The target is a DUF1540 domain-containing protein from Clostridium, or possibly one domain of it: MRDLCECSGFERNCCCENNSQDPCSTIGNIQNDLCDMKANLAEIKANLLNLVRIMCICNGCICDEEQELLLAIERGVNDATSTLAQTRKNINSLNNDIC

The starting design is an 80-residue minibinder: MSIEEYKKKTLKMWKKKINIAKQHLDLYSDDPDAIAEYKELLDERFEELQNADYSDEDEVEQAIDDIKSAIIEVFDYLNQ

A model of the two together, with the target as the first chain:
């Protein structure tokens, strides 16, 4: 199941060469990037669960090295998800404070 | 391969797969009653494989299919 984040309103973006340091525009860009990362992580988690299901129902063996790698990947995804959630909270808090 | 050797390897392989499913229940579910229920289901199906008559190829295959079905139920639950 894909967990899509709710992104704030649709604003007209100038994607031109103007690299101004408007902090509210920068915060909005970061919020959008984090939203995309959340969707990507959800997809990776779903695909990882499907891979593990296939490995567990196939008649082939799962060697210890495969299991260790799988757990390491799962820990990495979980850690990334937690860091992302905290980063989204922090950027949303900054947005509320200065925008 | 002897029947005794085949049984030992078969039980080892499927116990490992069941343990992986149990680990994923702990990682991805926040419902302790569901976790316990699915772990009990997996253990019951493993016991069926432990108790199967390994000279009866159909009985062993059925026990393995029952374990596969339980594992599928676990991952369907985790993917909802």
């Amino acid at each position: 199941m894909r967990d899509l984040c709710e992104c704030s309103g649709f604003e007209r973006n100038c994607c031109c060469e103007n690299n101004s340091q408007d902090p509210c525009s920068t915060i909005g860009n970061i919020q959008n990037d984090l939203c995309d990362m959340k969707a990507n992580l959800a997809e990776i988690k779903a695909n990882l669960l499907n891979l593990v299901r296939i490995m567990c129902i196939c008649n082939g063996c799962i060697c210890d090295e495969e299991q260790e790698l799988l757990l390491a990947i799962e820990r990495g995804v979980n850690d990334a998800t937690s860091t992302l959630a905290q980063t989204r909270k922090n950027i949303n808090s900054l947005n509320n404070d200065i925008c | 391969m002897s029947i005794e050797e085949y049984k030992k390897k078969t039980l080892k392989m499927w116990k490992k797969k069941i343990n992986i499913a149990k680990q994923h229940l702990d990682l991805y579910s926040d419902d302790p009653d569901a976790i316990a229920e699915y772990k009990e289901l997996l253990d019951e199906r493993f016991e069926e494989l432990q108790n199967a008559d390994y000279s009866d190829e159909d009985e062993v295959e059925q026990a393995i299919d029952d374990i596969k079905s339980a594992i599928i139920e676990v991952f369907d639950y985790l993917n909802q």

The site consists of two helical stretches of the target, roughly Lys45 to Ile57 and Asp64 to Asn78, and the loop from Cys58 to Cys63 that joins them. It mixes nonpolar side chains such as Leu49, Val52, Ile57 and Ile62 with charged ones such as Arg53, Asp64 and Glu74. The binder's helix 1 runs from the loop along both stretches, while its helix 3 lies mainly against the first.

All structures and binding outcomes here are computed predictions, not measurements. Each candidate adds mutations to the best design so far, the incumbent, and is compared with it. Mutations are carried forward only when a candidate replaces the incumbent.

## Candidate 1: I20T and N79Y

Together, I20T and N79Y are predicted to reduce binding sharply. The binder's Ile20 packs against the target's Cys56, Ile62 and Gln67; the smaller, polar threonine hydrogen-bonds to Gln67 but loses Ile62. Binder Lys16 also stops packing on Gln67. On helix 3, Tyr79 keeps asparagine's contact with the target's Leu49 and now bonds to the backbone of Asn50. Lost nonpolar packing at position 20 is a plausible cost, though either mutation could be responsible.

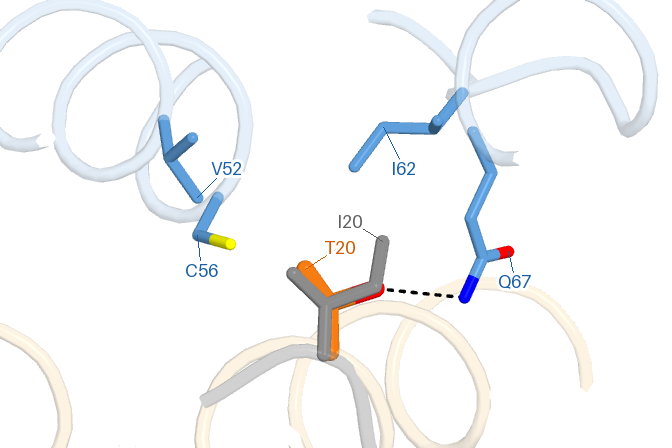
I20T beside the target's Val52, Cys56, Ile62 and Gln67, with the old side chain in gray, the new one in orange and target residues in blue. Dashes in these pictures mark polar contacts in a single prediction; the discussion ignores those that don't recur across predictions.

## Candidate 2: K68I and I72Y

The predicted affinity of the K68I, I72Y variant comes out far behind the incumbent's. In the incumbent, both helix 3 residues rest on the target's Ile57, and Lys68 also hydrogen-bonds to its Asn59. Isoleucine cannot make that bond, and tyrosine needs more room than Ile72. The variant has no reliably modelled binding pose, so these remain possible causes only.

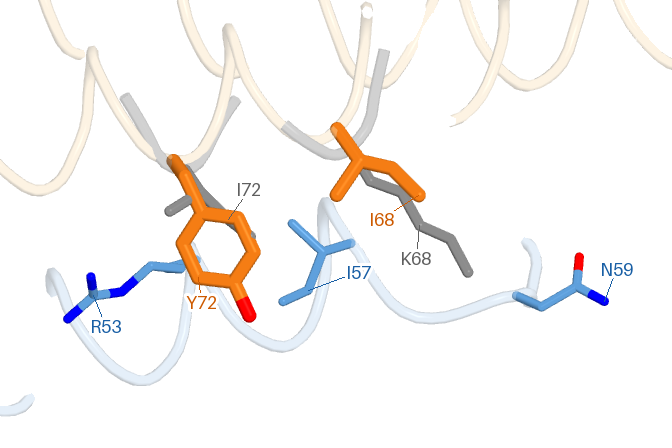
K68I and I72Y with the target's Arg53, Ile57 and Asn59.

## Candidate 3: K17M and N79T

For binding, the pair K17M and N79T is predicted to be highly detrimental. The binder's Lys17 packs on the target's Cys56 and Ile62 and hydrogen-bonds to the backbone of Met55, Cys58 and Gly60, where the helix gives way to the loop. Methionine has a similar reach but no amino group to offer backbone carbonyls. Threonine shortens the binder's Asn79, which meets the target's Leu49 and Asn50. No dependable complex emerges to separate the effects.

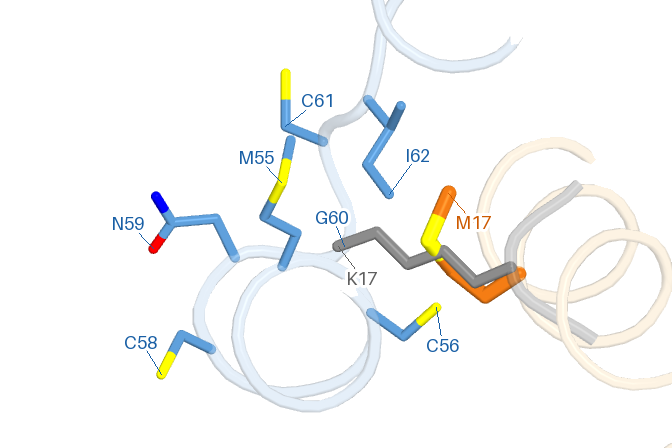
K17M with the target's Met55, Cys56, Cys58, Gly60 and Ile62.

## Candidate 4: M13K and H24S

Carrying M13K and H24S, the binder is improved in predicted binding. Its Lys13 retains methionine's packing on the target's Asn59 and Cys61 and adds a hydrogen bond to the Asn59 backbone. Its Ser24 gives up histidine's packing on the target's Val52 and Glu74 but preserves the hydrogen bond to Glu74.

Elsewhere, binder Leu27 and Leu78 come to rest on the target's Glu74 and Leu49 respectively, while binder Gln23 loses its bond to Gln67. The extra hold on the loop may help, or the smaller serine may let the helices settle closer. Both mutations pass into the new incumbent.

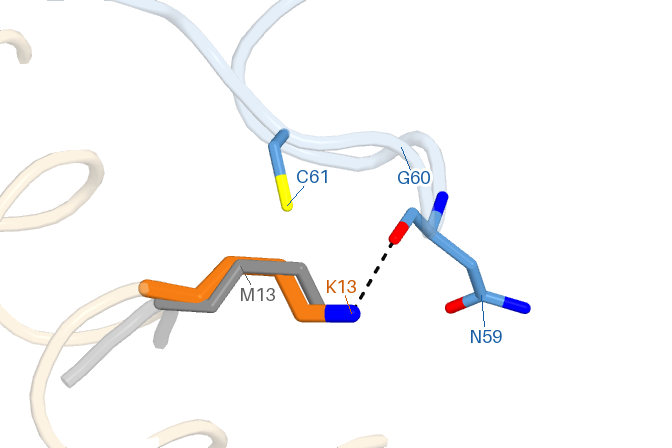
M13K beside the target's Asn59, Gly60 and Cys61.

## Candidate 5: K17F

K17F is predicted to weaken binding greatly, and the binder can no longer be placed on the target with confidence. This time the mutation stands alone. A rigid aromatic ring replaces the flexible lysine and cannot reproduce its hydrogen bonds to the target's backbone at Met55, Cys58 and Gly60. The helix end apparently needs a slender, positively charged donor.

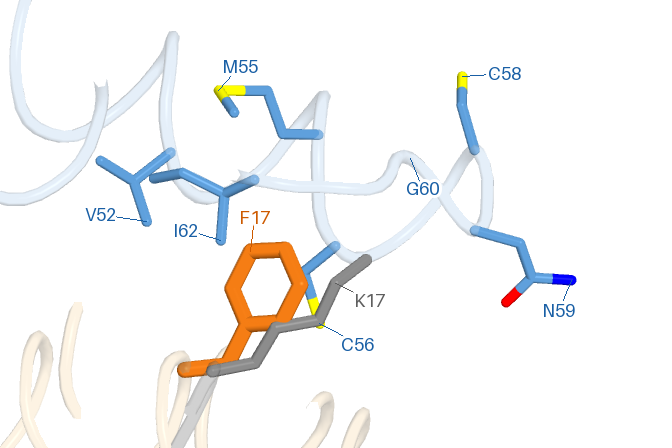
K17F with the target's Met55, Cys56, Cys58, Gly60 and Ile62.

## Candidate 6: N79Q

In predicted affinity, the N79Q variant comes out about even with the incumbent. The binder's Asn79 now only grazes the target's Ala46 and Leu49. The longer glutamine packs on Leu49 and hydrogen-bonds to Asn50 and Arg53. Binder Asp76 gains a salt bridge to Arg53, while Lys13 loses its packing on the target's Asn59. Polar bonds at the rim may earn little because water serves about as well. Asn79 stays.

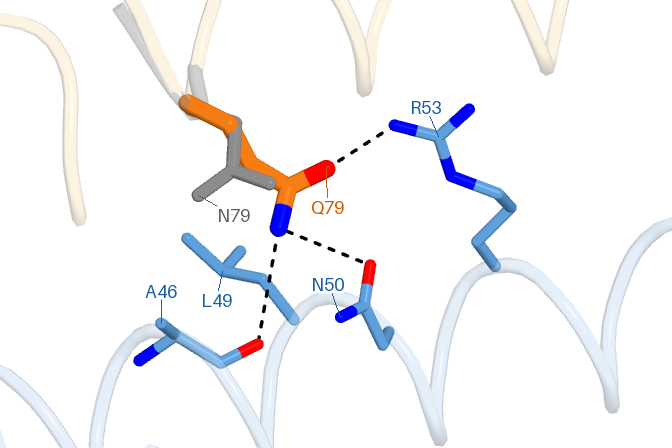
N79Q with the target's Ala46, Leu49, Asn50 and Arg53.

## Candidate 7: L27R and Y28A

L27R with Y28A is detrimental to predicted binding. Like the leucine before it, binder Arg27 packs on the target's Glu74, and it adds a salt bridge. Binder Gln23 also regains its bond to the target's Gln67. However, the Tyr28 ring covers the target's Lys45, Leu49 and Glu74, whereas alanine scarcely reaches Leu49. Losing that cover probably outweighs the polar gains, although arginine may carry a cost of its own.

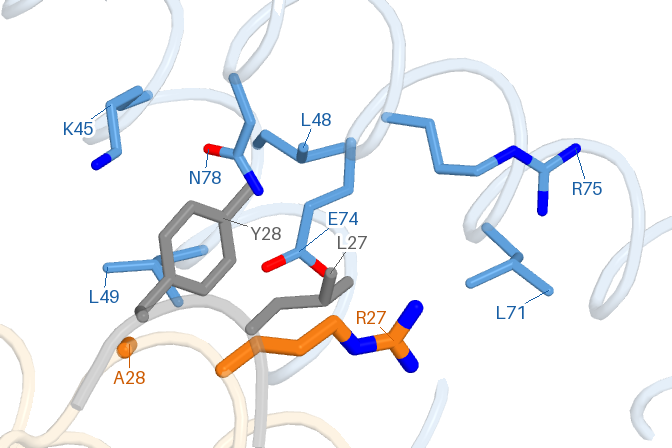
L27R and Y28A with the target's Lys45, Leu49, Glu74 and Asn78.

## Candidate 8: S24I and F75E

With S24I and F75E, the binder is severely impaired in predicted binding. Its Ile24 packs on the target's Val52 and Glu74 but forfeits serine's hydrogen bond. Its Phe75 spans the target's Leu49, Val52 and Arg53, and glutamate retains only Arg53. New links from binder Tyr28 to Glu74 and from binder Asp76 to Arg53 do not compensate. Putting a charge where a ring covered nonpolar surface is a likely penalty, but it is not tested alone.

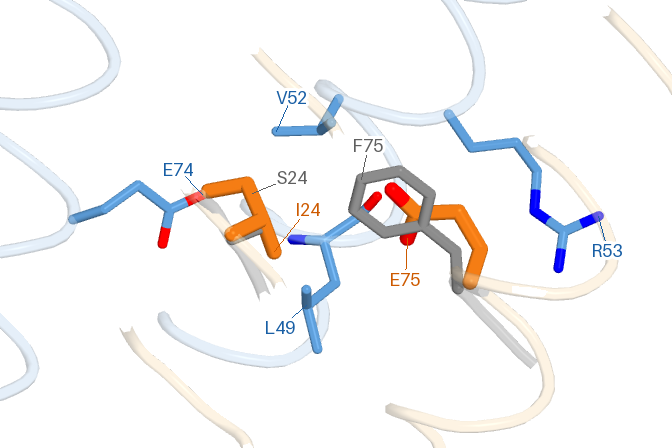
S24I and F75E with the target's Leu49, Val52, Arg53 and Glu74.

## Candidate 9: L27S and N79Y

The combination of L27S and N79Y is expected to reduce binding. Binder Ser27 trades leucine's packing on the target's Glu74 for a hydrogen bond, and its backbone bonds to the target's Asn78. Binder Tyr79 packs on the target's Leu49 and Asn50 and hydrogen-bonds to the latter, engaging more than asparagine does. The loss of leucine's nonpolar surface may matter, but these contacts do not settle the cause.

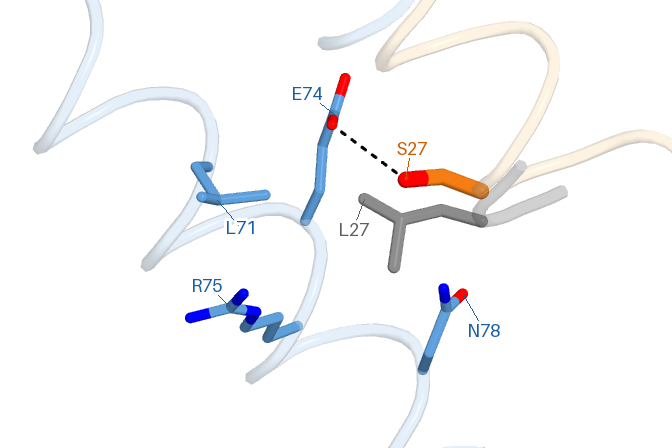
L27S with the target's Leu71, Glu74, Arg75 and Asn78.

## Candidate 10: K68G

Set against the incumbent, K68G falls behind in computed affinity. Glycine removes both the packing on the target's Ile57 and the hydrogen bond to its Asn59, although binder Lys13 picks up a bond to Asn59. Lysine seems useful here for its hydrocarbon stem as well as its polar tip. Glycine also tends to destabilize helices, which may add to the cost.

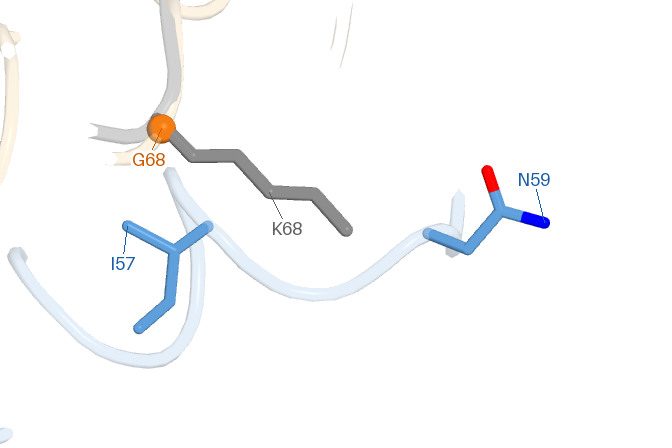
K68G beside the target's Ile57 and Asn59.

## Candidate 11: E73A and N79Q

As far as predicted binding goes, E73A with N79Q is roughly neutral. Binder position 73, on helix 3, makes no lasting contact with the target as either glutamate or alanine. Gln79 again packs on the target's Leu49 and bonds to Asn50. Since N79Q alone is also about neutral, the charge at 73 appears dispensable. Neither mutation is kept.

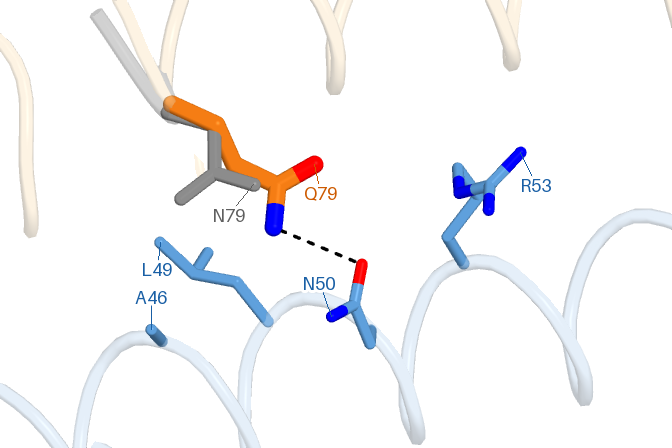
N79Q with the target's Ala46, Leu49, Asn50 and Arg53.

## Candidate 12: K13T and I72Y

Bearing K13T and I72Y, the binder is predicted to be impaired in binding. Its short Thr13 only brushes the target's Gly60 and Cys61, losing lysine's packing and its bond to the Asn59 backbone. Its Tyr72 keeps the contact with the target's Ile57 and extends to Arg53, which also forms a salt bridge with binder Asp76. Tyrosine can thus be accommodated, and the looser hold on the loop is a plausible, though unisolated, cause.

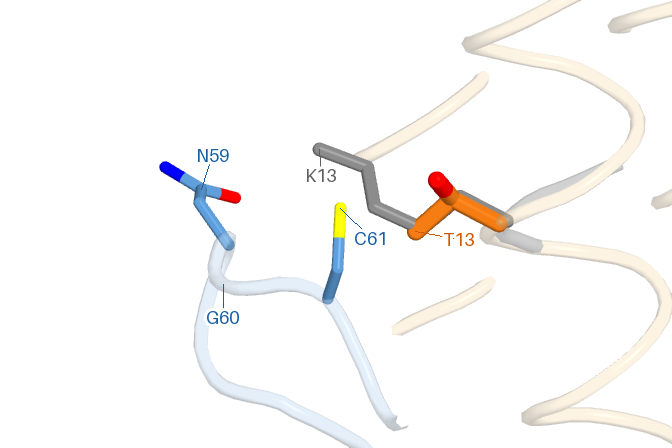
K13T beside the target's Asn59, Gly60 and Cys61.

## Candidate 13: K17M and I20M

K17M and I20M together are predicted to cut binding steeply, leaving no trustworthy pose. In the incumbent, these binder residues lie a helical turn apart, and both pack on the target's Cys56 and Ile62. The share due to Met20 is unknown. Still, every candidate lacking Lys17 loses a well-defined complex, which points to the importance of its backbone hydrogen bonds.

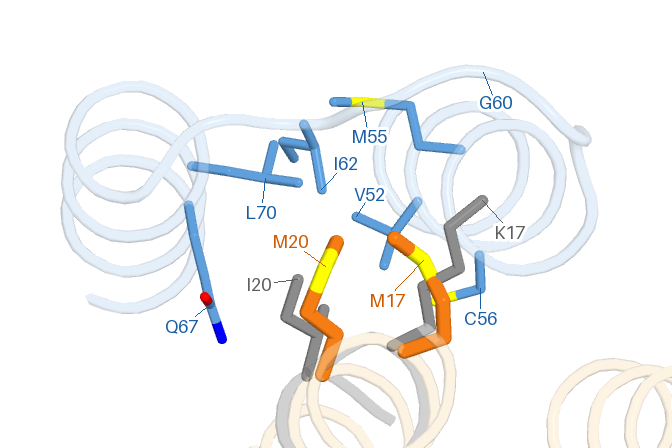
K17M and I20M with the target's Met55, Cys56, Gly60, Ile62 and Gln67.

## Candidate 14: I20L

The modelled affinity of the I20L variant trails the incumbent's. Binder Leu20 still touches the target's Cys56 and Ile62, but exchanges Gln67 for Leu70, and binder Lys17 loses its packing on Ile62. Leucine matches isoleucine in size but branches one carbon farther from the backbone. Shape therefore seems to matter here, perhaps partly through its effect on the neighbouring lysine.

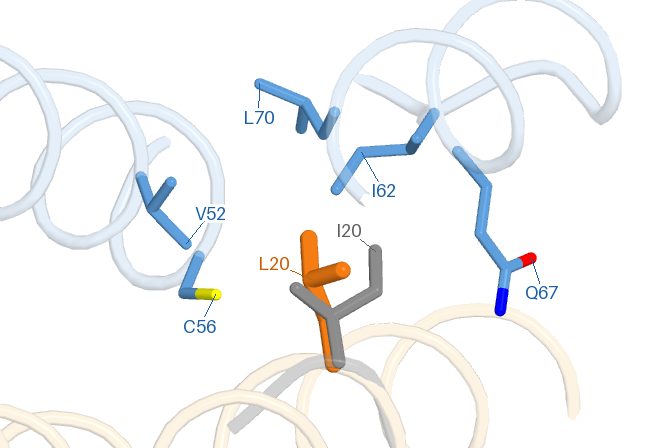
I20L with the target's Cys56, Ile62, Gln67 and Leu70.

## Candidate 15: I20Y

I20Y is strongly detrimental to computed binding. Binder Tyr20 spreads over the target's Val52, Met55, Cys56, Gln67, Leu70, Leu71 and Glu74, hydrogen-bonding to Glu74 and the Leu71 backbone. Yet it abandons Ile62, and binder Lys13 stops packing on the target's Asn59. The ring may be too large to let helix 1 sit properly against the loop. More contacts need not mean a better fit.

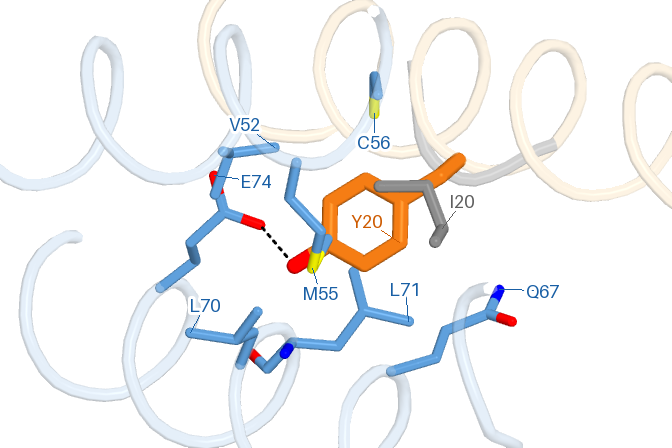
I20Y with the target's Val52, Met55, Cys56, Gln67, Leu70, Leu71 and Glu74.

## Candidate 16: I20V

With I20V, the binder is essentially unchanged in predicted binding. Valine preserves the packing on the target's Cys56, Ile62 and Gln67. Binder Lys16 and Gln23 gain hydrogen bonds to Gln67, while Lys16 loses its bond to the target's Ile62 backbone. Valine is nonpolar and branches at the beta carbon, as isoleucine does, and that combination appears to be what the position needs. The incumbent keeps Ile20.

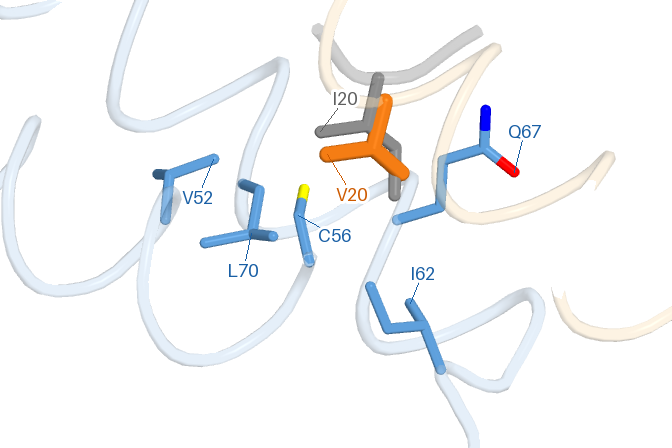
I20V with the target's Cys56, Ile62 and Gln67.

## Candidate 17: L27Y

The prediction for L27Y is weaker binding. The binder's tyrosine leaves the target's Glu74, where leucine rests, to pack on Leu71 and Arg75 and hydrogen-bond to Arg75. Leucine's placement on Glu74 may be worth more than these additions, but the contacts offer no firm explanation.

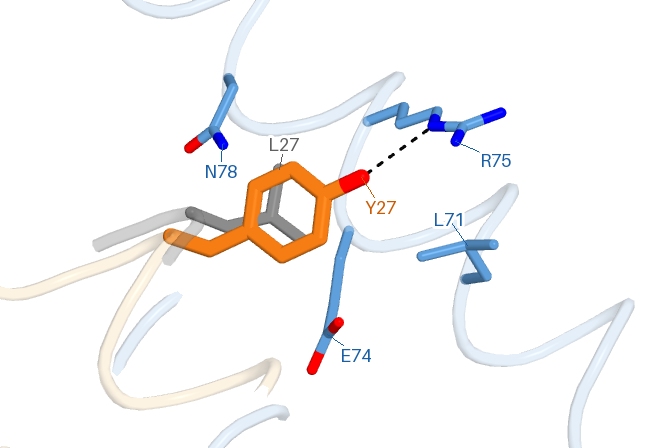
L27Y with the target's Leu71, Glu74, Arg75 and Asn78.

## Candidate 18: I20L and L27W

The I20L, L27W variant comes out behind the incumbent in expected affinity. Binder Leu20 meets the target's Val52, Cys56 and Leu70 but loses Ile62 and Gln67, while binder Trp27 extends from Glu74 to Arg75 and Asn78. The binder's Phe75 gains contact with Cys56, but its Lys16, Lys17 and Ser24 lose their packing on Gln67, packing on Ile62 and bond to Glu74, respectively. I20L is already unfavorable alone, and tryptophan does not rescue it.

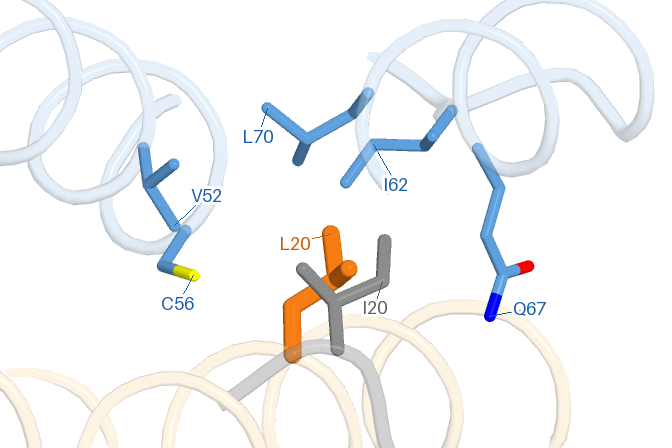
I20L with the target's Val52, Cys56, Ile62, Gln67 and Leu70.

## Candidate 19: Y28F

Y28F is predicted to be beneficial for binding. Without the hydroxyl, the binder's ring keeps its packing on the target's Lys45, Leu49 and Glu74 and also reaches Asn78. Binder Asn79 recovers its hydrogen bond to the target's Asn50. The hydroxyl makes no steady bond to the target in the incumbent, so removing it may spare the cost of stripping away its water and let the ring fit more closely. This candidate becomes the incumbent.

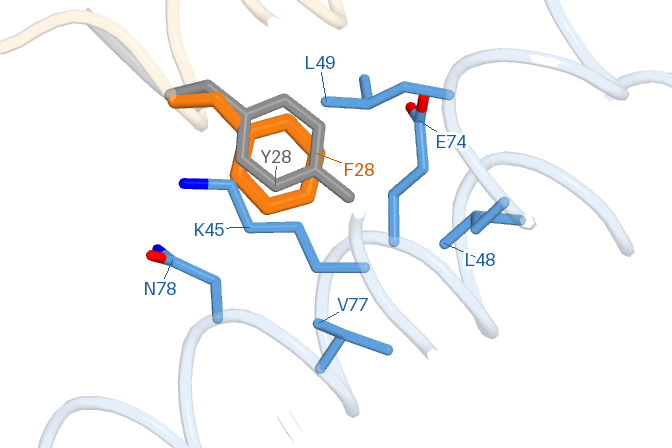
Y28F with the target's Lys45, Leu49, Glu74 and Asn78.

## What the target asks of a binder

The best design overall carries M13K, H24S and Y28F. It has a confidently modelled interface and is predicted to bind far better than the starting design.

Its sequence is: MSIEEYKKKTLKKWKKKINIAKQSLDLFSDDPDAIAEYKELLDERFEELQNADYSDEDEVEQAIDDIKSAIIEVFDYLNQ

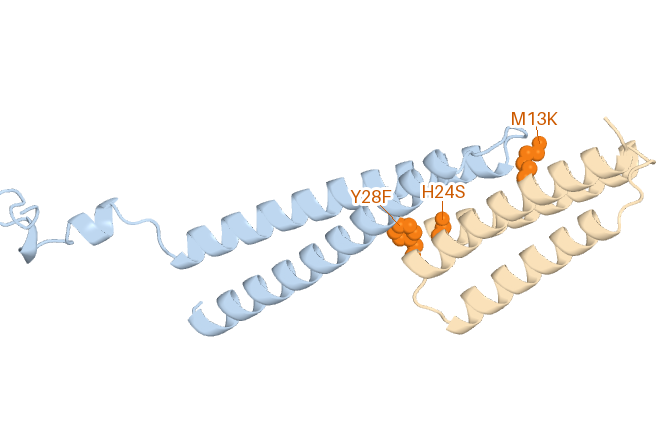
The whole final complex, with the target in pale blue, the binder in pale orange and the side chains that differ from the start as orange spheres.

At the target's loop, the predictions favor long hydrogen-bond donors. The clearest case is binder Lys17, which in the final design bonds to the backbone of Cys58 and Gly60. Binder Lys13 and Lys68 engage the target's Asn59, and Lys16, never varied, pairs with its Asp64.

Along the target's helices, they favor nonpolar side chains of the right shape: isoleucine or valine at binder position 20 against Cys56 and Ile62, leucine at 27 against Glu74, and phenylalanine at 28 and 75 around Leu49. The binder's Trp14, Ile71 and Ile72 cover the target's Ile57, and its small, polar Ser24 bonds to Glu74. The case for Lys13, Ser24, Ile72 and Phe75 rests on paired mutations and is less certain. Position 79 accepts asparagine or glutamine, and 73 tolerates alanine.

The predictions argue against replacing Lys17 with a nonpolar residue, stripping the side chain from position 68, putting leucine or tyrosine at 20 or tyrosine at 27, and probably against shrinking 28 or charging 75. Added hydrogen bonds and salt bridges seldom make up for disturbed packing on this target.